Replacements in a nanobody directed at a Citrus unshiu leucine-rich repeat protein

Target, from the Citrus unshiu leucine-rich repeat-containing N-terminal plant-type domain-containing protein: MSSILDIRLTNNRLSGELPKNICNYLPYLKALFLDKNMLHGKIPSALSKCKQLQQLNLQFNNLSGAIPKEIGNLTMLKGIYLEYNKLHSEIPHEIANLRI

Starting binder, a 126-residue nanobody (VHH): QVQLQESGGGLVMTGGSLRLSCAVSGRIFDRSIMAWFRQAPGKEREFVSGMSPSGSFTYSADSVKDRFTISRDKTKNTVYLQMNSLKPEDTAVYYCAASKSEGGIFNVGEDNFDYWGQGTQVTVSS

A model of the two together, with the target as the first chain:
């Protein structure tokens, strides 16, 4: 397991899907910036396993489907940025009620 | 220099419809979470519906989510609340609100909103 706290790969022409197992390898991750890439597929619910996550930025990709309600379990979130994707428009109750 | 001005309130019969408008001035329209709140007589102000800065995400309170729709017109810098199937329980002063925070999606707490309009009265009669 890695002690990496930050991943910042903004505007890197990344393609493919978000790895479902990213939190298994990076359990201490505090910031994930993958905005302005070409990612597609769904946001994995297993992202909720990154329990230290404070900043999540996935803006400007081709992500689809619903925002997983399990993201609401990330009680340390201070910023969540998901705009400019193909995601469903309604925010889950669990996320709308996060204290940010 | 930021101003929010509501309009479109009035008296309407149960089952009727109204559309509220919120004219937004200043440099916040596409940068802020926009929301509608309401306050009925003798009650605390409560969240009604909100929209993310880009307009791509919305959230509405359970009591209104099948009846009220938040929308916007970027060419007019205006946010709307379409209210259908109105009930006497919807009688309140409706407020337009905007957050100071930019770029995120939102929480529905009143303390997340820094700018407020003066309110517009909606009265639903039987």
């Amino acid at each position: 397991m890695s002690s990496i706290l930050d991943i910042r790969l903004t505007n890197n022409r990344l393609s493919g899907e978000l790895p479902k197992n990213i939190c298994n390898y990076l359990p201490y991750l505090k910031a994930l910036f993958l905005d302005k890439n070409m990612l597609h597929g769904k946001i994995p619910s297993a992202l909720s396993k990154c329990k230290q996550l404070q900043q999540l930025n996935l803006q400007f990709n081709n992500l689809s489907g619903a925002i997983p309600k399990e993201i609401g379990n990330l009680t340390m979130l201070k910023g969540i940025y998901l705009e400019y994707n193909k995601l469903h428009s309604e925010i889950p109750h669990e996320i709308a009620n996060l204290r940010i | 220099q930021v101003q929010l001005q509501e309009s479109g309130g009035g008296l309407v019969m149960t089952g009727g419809s109204l559309r509220l408008s919120c004219a937004v001035s200043g440099r916040i329209f596409d940068r802020s979470i926009m929301a509608w709140f309401r306050q009925a007589p003798g009650k605390e102000r409560e969240f009604v519906s909100g929209m993310s800065p880009s307009g791509s995400f919305t959230y509405s309170a359970d009591s209104v989510k099948d009846r009220f729709t938040i929308s916007r017109d970027k060419t007019k810098n205006t946010v709307y609340l379409q209210m259908n199937s109105l009930k006497p329980e919807d009688t309140a002063v409706y407020y337009c609100a905007a957050s100071k925070s930019e770029g995120g999606i939102f929480n529905v707490g009143e303390d997340n909103f820094d700018y407020w309009g003066q309110g517009t009265q909606v009265t639903v009669s039987s």

The site consists mostly of loops, with a short strand and helix, toward the target's C-terminal end. In the binder's CDR2 loop, Ser52 and Ser54 hydrogen-bond to target Glu83, and Phe57 covers a largely hydrophobic patch around target Ile67, Leu82, Leu87 and Ile91. Binder Thr58 pairs backbones with target Ser89 and Ile91, while binder Tyr59 meets target His93 and Ala96. CDR3 residues 105 to 108 engage target Ile80, Ile91, Ala96 and Leu98.

All structures and binding effects are model predictions, and experiments might show otherwise. Numbering runs sequentially along each chain rather than by an antibody scheme. Each mutant is built from and compared with the incumbent, the best design so far, and every replacement is in the binder.

1. With Ser52→Asp, the binder is predicted to underperform the incumbent. The serine's hydrogen bond to target Glu83 gives way to a close approach between negative charges. The pose shifts and binder Ser54 also loses its bonds to that glutamate, making repulsion the likely cause.

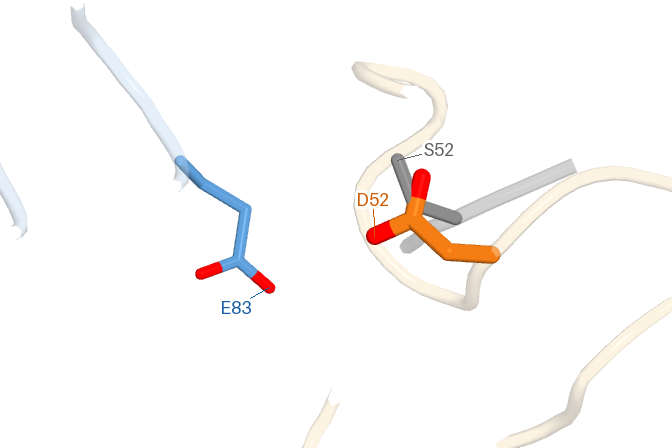
Ser52→Asp beside target Glu83, with the old side chain gray, the new one orange and the target blue. Each close-up shows one of several predicted models, with close polar atoms joined by dashes; a bond that most other predictions lack is treated as absent in the text.

2. Introducing Ser54→Gly + Ser56→Gly + Phe57→Asn + Gly104→Ile gives a steep decline in predicted binding. The mutant cannot be placed reliably, so its contacts are unknown. Removing the hydroxyl that bonds target Glu83 from position 54 and presenting a polar amide to the hydrophobic patch are both plausible costs.

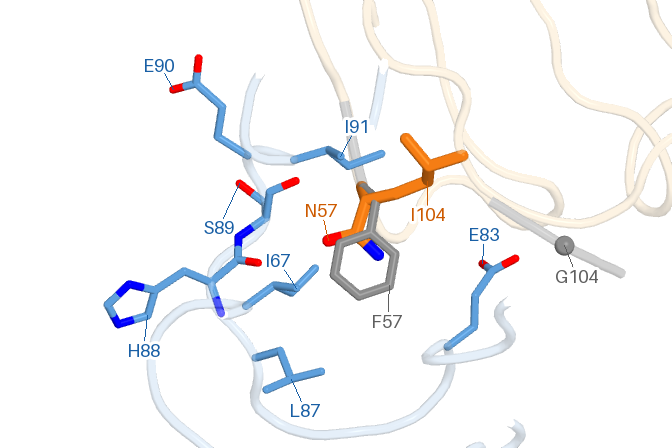
Phe57→Asn and Gly104→Ile laid onto the incumbent's pose, with target Ile67, Glu83, Leu87 and Ile91.

3. Should the binder carry Thr58→Trp, its affinity is expected to rise. Backbone pairing with target Ser89 and Ile91 persists, and the indole adds packing against target His88, Ser89 and Glu90, which probably drives the gain. Binder Ser56 also pairs with the target Ser89 backbone, and framework Lys65 forms a salt bridge to target Glu90. This mutant becomes the incumbent.

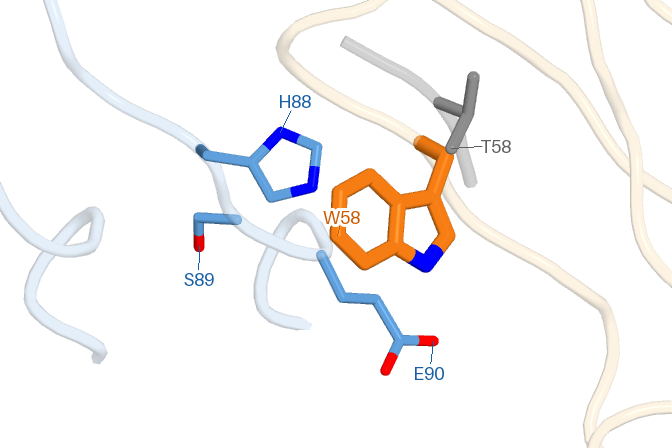
Thr58→Trp beside target His88, Ser89 and Glu90.

4. The Ser54→Tyr + Gly55→Val + Phe57→Ile + Asn107→Ser mutant is predicted to bind far less tightly than the incumbent. No dependable pose emerges. Bulkier residues at 54 and 55 may disturb the turn that bonds target Glu83, and a β-branched residue at 57 may fit the hydrophobic patch poorly, but these effects cannot be separated.

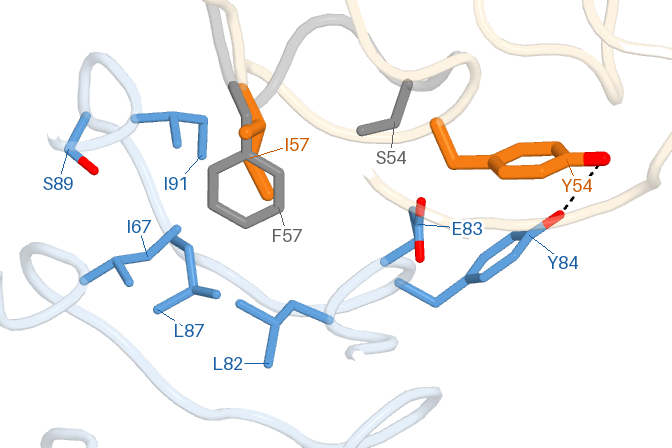
Phe57→Ile and Ser54→Tyr with target Ile67, Leu82, Glu83, Tyr84 and Ile91.

5. If Trp58→Phe + Tyr59→Phe + Gly103→Gln + Phe106→Trp is introduced, the computed verdict is severe impairment. Phe58 keeps the backbone pairing but no longer packs against target His88, and binder Asn107 loses its hold on target Ala96 and Leu98. Positions 59 and 106 keep their partners, and binder Asp111 gains a salt bridge to target Arg99, so the contacts hardly explain so large a drop.

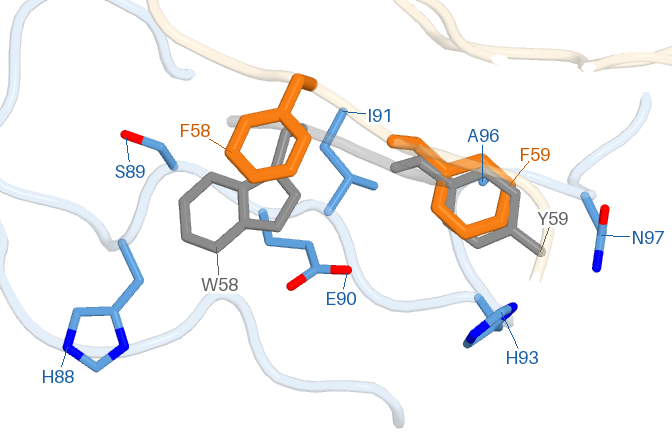
Trp58→Phe and Tyr59→Phe with target His88, Glu90, Ile91, His93 and Ala96.

6. Assessed with Phe57→Leu, the binder is predicted to perform like the incumbent, which stays. Leucine holds target Ile67 and Ile91 but gives up the ring's contacts with target Leu82, Glu83, Leu87 and Ser89. A smaller hydrophobic side chain seems sufficient, although a new bond from the binder Gly103 backbone to target Gln59 may compensate.

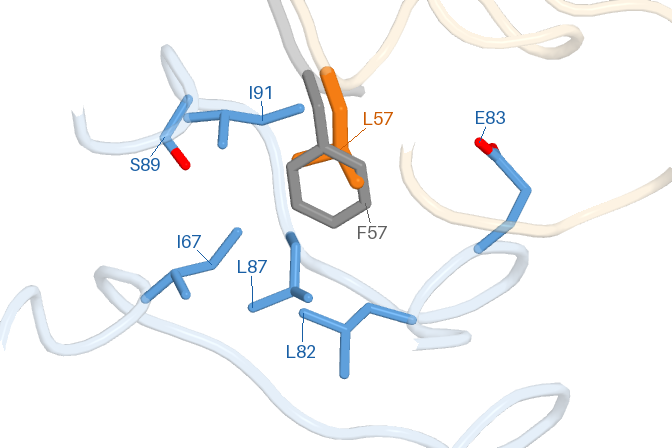
Phe57→Leu among target Ile67, Leu82, Leu87 and Ile91.

7. Introducing Asn107→Ser yields an improvement in modelled binding. Asparagine rests against target Ala96 and bonds to the target Leu98 backbone, whereas serine only grazes them. The contacts do not account for the gain. Ser107 is carried forward, and its showing here suggests that the trouble in mutant 4 lies in CDR2.

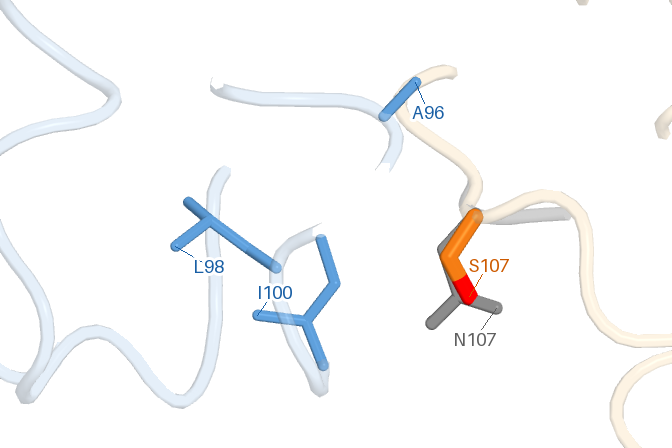
Asn107→Ser near target Ala96, Leu98 and Ile100.

8. Should the binder carry Trp58→Thr + Ser107→Glu, its predicted affinity falls sharply, and the complex has no trustworthy pose. The reversion removes the indole that lies along target His88 to Glu90, a likely cost given mutant 3. The glutamate may add a penalty by bringing charge toward nonpolar target Ala96 and Leu98.

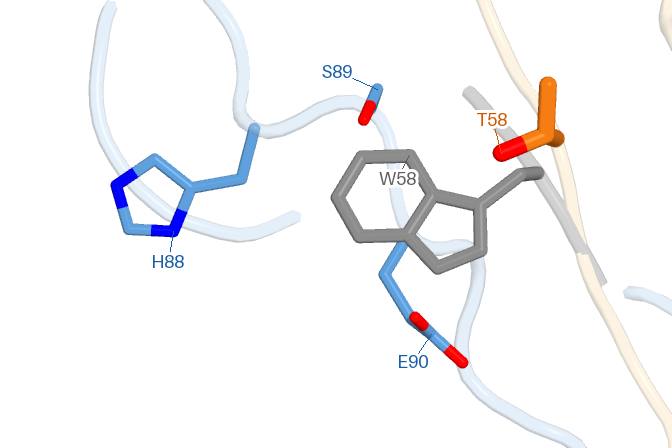
Trp58→Thr with target His88, Ser89 and Glu90.

9. The Pro53→Thr + Gly103→Ala + Gly104→Ala + Ser107→Asn mutant is expected to bind less tightly than the incumbent. Position 103 loses its backbone bonds with target Leu82 and Glu83, Ala104 settles against target Tyr81, and Thr53 remains peripheral. Asn107 regains its bond to target Leu98 but undoes a favorable replacement. That reversion, reduced CDR3 flexibility or both could explain the decline.

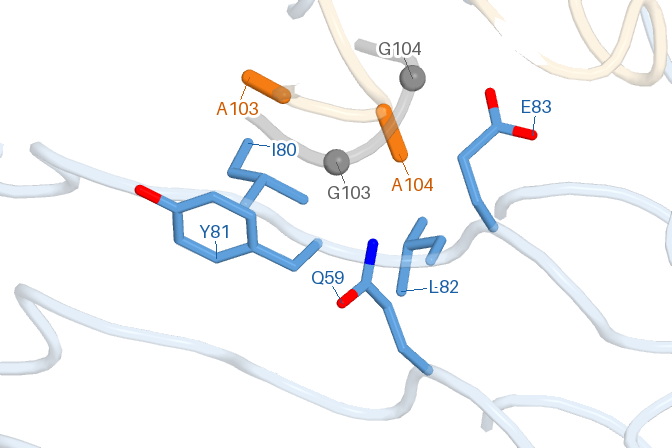
Gly103→Ala and Gly104→Ala near target Gln59 and Ile80 to Glu83.

10. If Ser52→Lys + Ser56→Trp + Gly103→Arg + Ile105→Arg is introduced, the predicted result is a large impairment. Lys52 forms a salt bridge with target Glu83, but the binder shifts and its Ser54 loses its bonds to that residue. Position 105 leaves target Ile80, Leu82 and Ile91 for Ile100, and positions 56 and 103 lose their backbone pairing. Matching charges apparently cannot offset the disrupted fit.

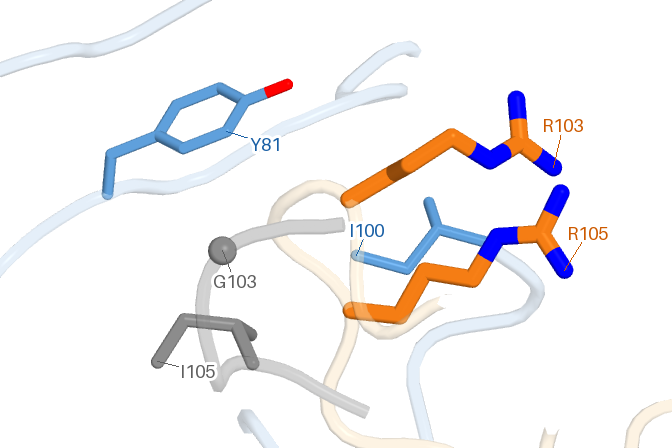
Ile105→Arg and Gly103→Arg near target Tyr81 and Ile100, with the old binder laid onto the new pose.

11. With Ser54→Arg + Ser107→Leu, the binder is computed to underperform the incumbent. Despite its positive charge, Arg54 lies against target Tyr84 and forfeits the serine's hydrogen bonds to target Glu83. Leu107 adds packing with target Leu98 and Ile100. The lost bonds are the likelier cause, though neither replacement is isolated.

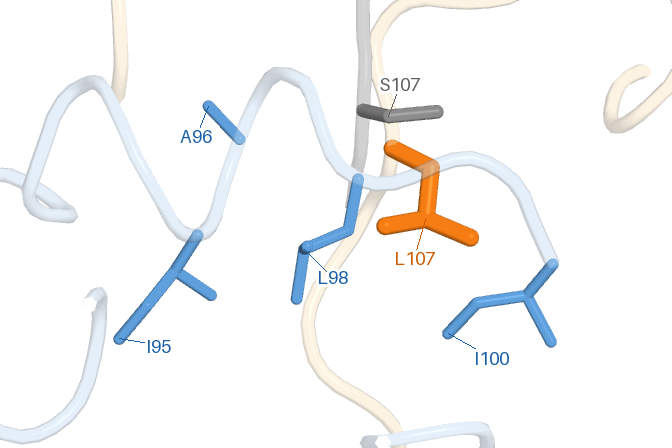
Ser107→Leu near target Ile95, Ala96, Leu98 and Ile100.

12. Introducing Phe57→Leu + Glu102→Lys + Phe106→Val + Asn112→Thr improves predicted binding, and all four are carried forward. Leu57 and Val106 still reach target Ile91, Lys102 loosens contact with target Tyr81, and Thr112 stays marginal. Meanwhile, binder Ser56 gains a hydrogen bond to target Glu83, and binder Ser52 packs against it. Smaller hydrophobic residues may let CDR2 settle around the glutamate, but no single replacement can be credited.

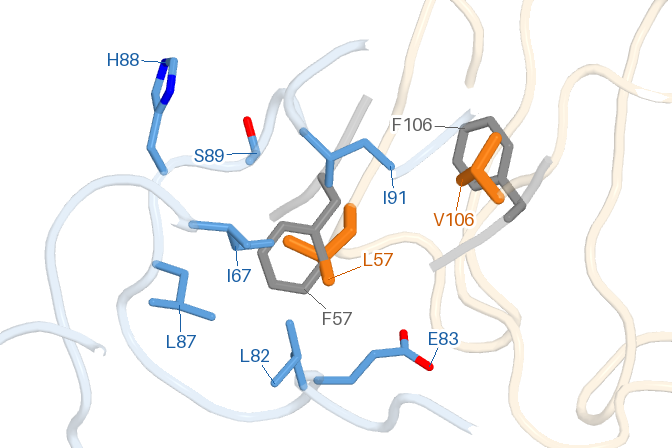
Phe57→Leu and Phe106→Val with target Ile67, Leu82, Ser89 and Ile91.

13. Should the binder carry Ser54→Thr, its affinity is expected to hold steady. Threonine preserves the side-chain and backbone hydrogen bonds to target Glu83 and the contact with target Tyr84. Added packing against the glutamate brings no evident benefit, and the incumbent stays.

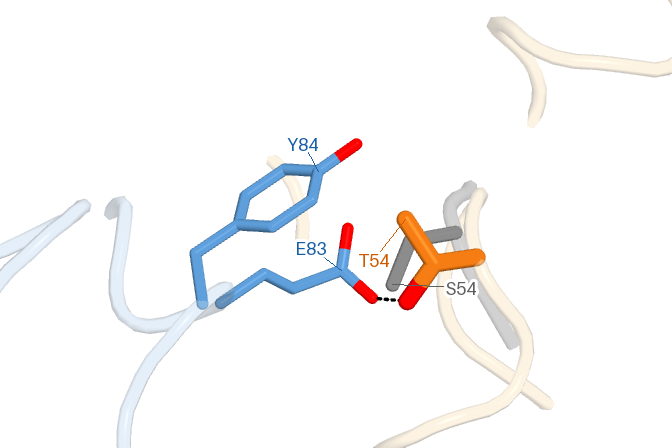
Ser54→Thr beside target Glu83 and Tyr84.

14. The Ser54→Thr + Phe113→Tyr mutant is predicted to bind more tightly than the incumbent and replaces it. Thr54 meets target Glu83 and Tyr84 as in mutant 13, so the difference points to Tyr113, alone or together with Thr54. Neither ring at 113 makes lasting contact with the target. An indirect effect on CDR3 shape is possible, but the contacts offer no explanation.

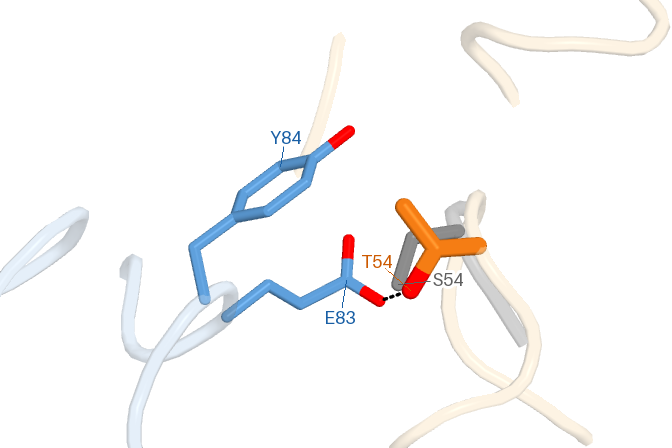
Ser54→Thr in the double mutant, with target Glu83 and Tyr84.

15. If Thr54→Asp + Tyr59→Trp is introduced, modelled binding is severely impaired. Asp54 brings negative charge next to target Glu83, and the hydrogen bonds to it from binder positions 52, 54 and 56 all vanish, suggesting the same repulsion as in mutant 1. Trp59 retains target Ile91 and Ala96 but loses both bonding and packing with target His93, which may add to the cost.

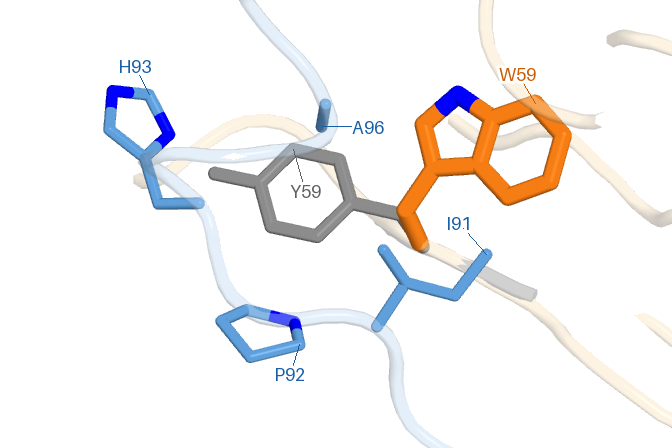
Tyr59→Trp near target Ile91, Pro92, His93 and Ala96.

16. Assessed with Lys102→Arg, the binder is predicted to match the incumbent, which is retained. Both side chains are positive and only brush target Tyr81, so the interface has little to distinguish them.

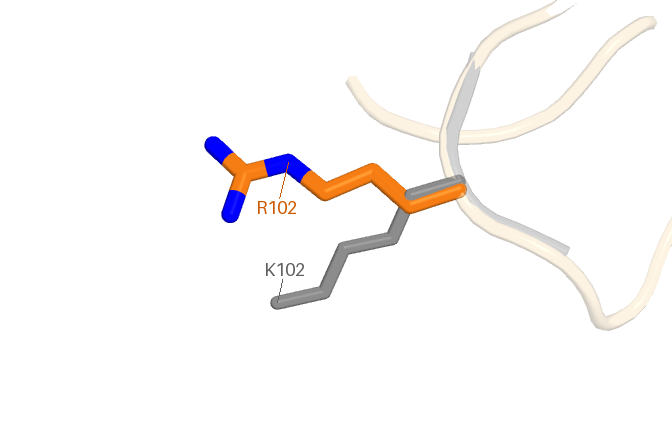
Lys102→Arg, with no target residue close enough to be drawn.

17. Introducing Ser107→Val produces no appreciable shift in predicted binding. In the present incumbent, the serine hydrogen-bonds to the backbone of target Ala96 and Leu98, while valine instead packs against target Ala96 and Ile100. The exchange of polar for nonpolar contact appears roughly even, and Ser107 stays.

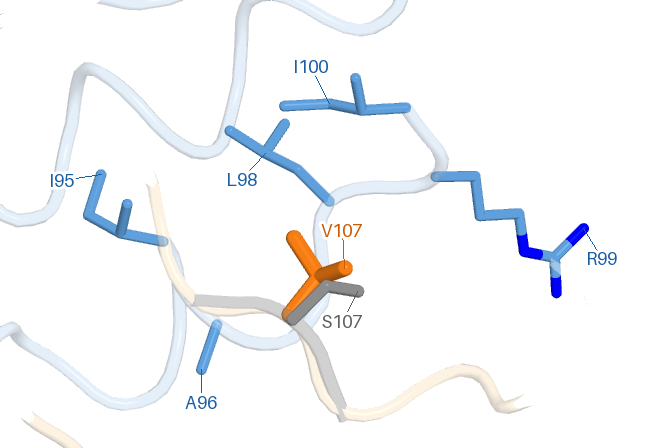
Ser107→Val near target Ala96, Leu98 and Ile100.

18. Should the binder carry Gly109→Asn, its computed affinity stays about level. Glycine scarcely reaches target Arg99, whereas asparagine packs and bonds with it and also bonds to the backbone of target Asn97 and Leu98. These bonds may merely replace ones to water. The replacement is not kept.

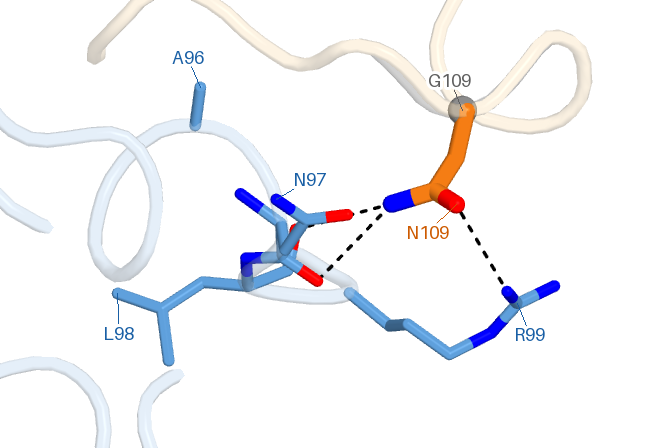
Gly109→Asn beside target Ala96, Asn97, Leu98 and Arg99.

19. The Ser107→Leu + Thr112→Glu mutant is expected to bind about as well as the incumbent, which stands. Leu107 trades hydrogen bonds for packing with target Leu98 and Ile100, and Glu112 gains contact with target Arg99 and the Ile100 backbone. Losses elsewhere may cancel these gains, as binder Leu57 parts from target Leu82 and binder Ile105 from target Ile91.

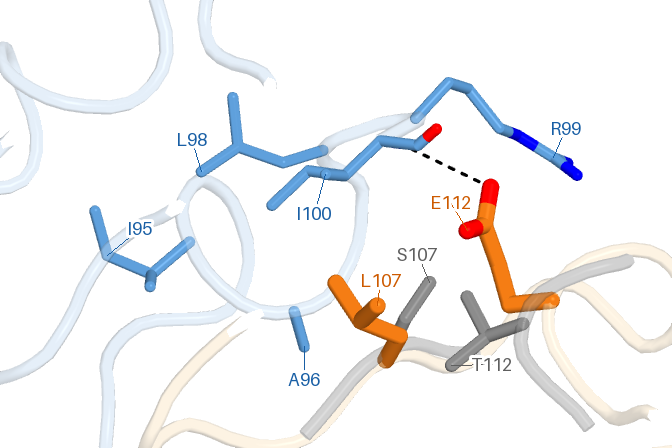
Ser107→Leu and Thr112→Glu near target Leu98, Arg99 and Ile100.

The best design overall is mutant 14: QVQLQESGGGLVMTGGSLRLSCAVSGRIFDRSIMAWFRQAPGKEREFVSGMSPTGSLWYSADSVKDRFTISRDKTKNTVYLQMNSLKPEDTAVYYCAASKSKGGIVSVGEDTYDYWGQGTQVTVSS

It carries Ser54→Thr + Phe57→Leu + Thr58→Trp + Glu102→Lys + Phe106→Val + Asn107→Ser + Asn112→Thr + Phe113→Tyr. Its predicted binding is far better than that of the starting design, and its interface is modelled with confidence.

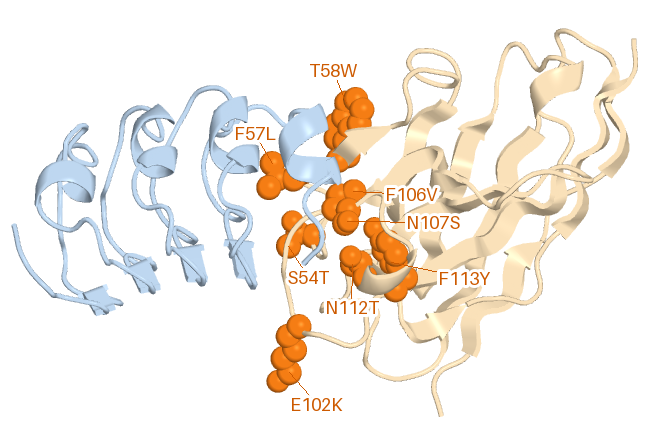
The final complex, with the target pale blue, the binder pale orange and side chains that differ from the start as orange spheres.

Against this target, the predictions favor an interface led by CDR2. Small hydroxyl residues at binder positions 52, 54 and 56 surround target Glu83, with serine or threonine serving at 54. Leucine or phenylalanine at 57 covers target Ile67 and Ile91. Tryptophan at 58 adds broad packing to the backbone pairing with target Ser89 and Ile91, alongside a salt bridge from framework Lys65 to target Glu90. Tyrosine at 59 supplies a ring and a hydroxyl for target His93.

In CDR3, the favored design holds Ile105 against target Ile80, Ile91 and Ile95, and pairs the Val108 backbone with target Ala96. Serine is preferred to asparagine at 107, where valine does about as well as serine. Binder Tyr113 appears to help without steady contact, while extra contacts from 109 and 112 bring no net predicted gain.

The predictions argue most directly against negative charge near target Glu83. On the weaker evidence of combined replacements, they also disfavor bulky residues around that glutamate, even positive ones, polar or charged residues at 57 and 105, and loss of the glycines at 103 and 104.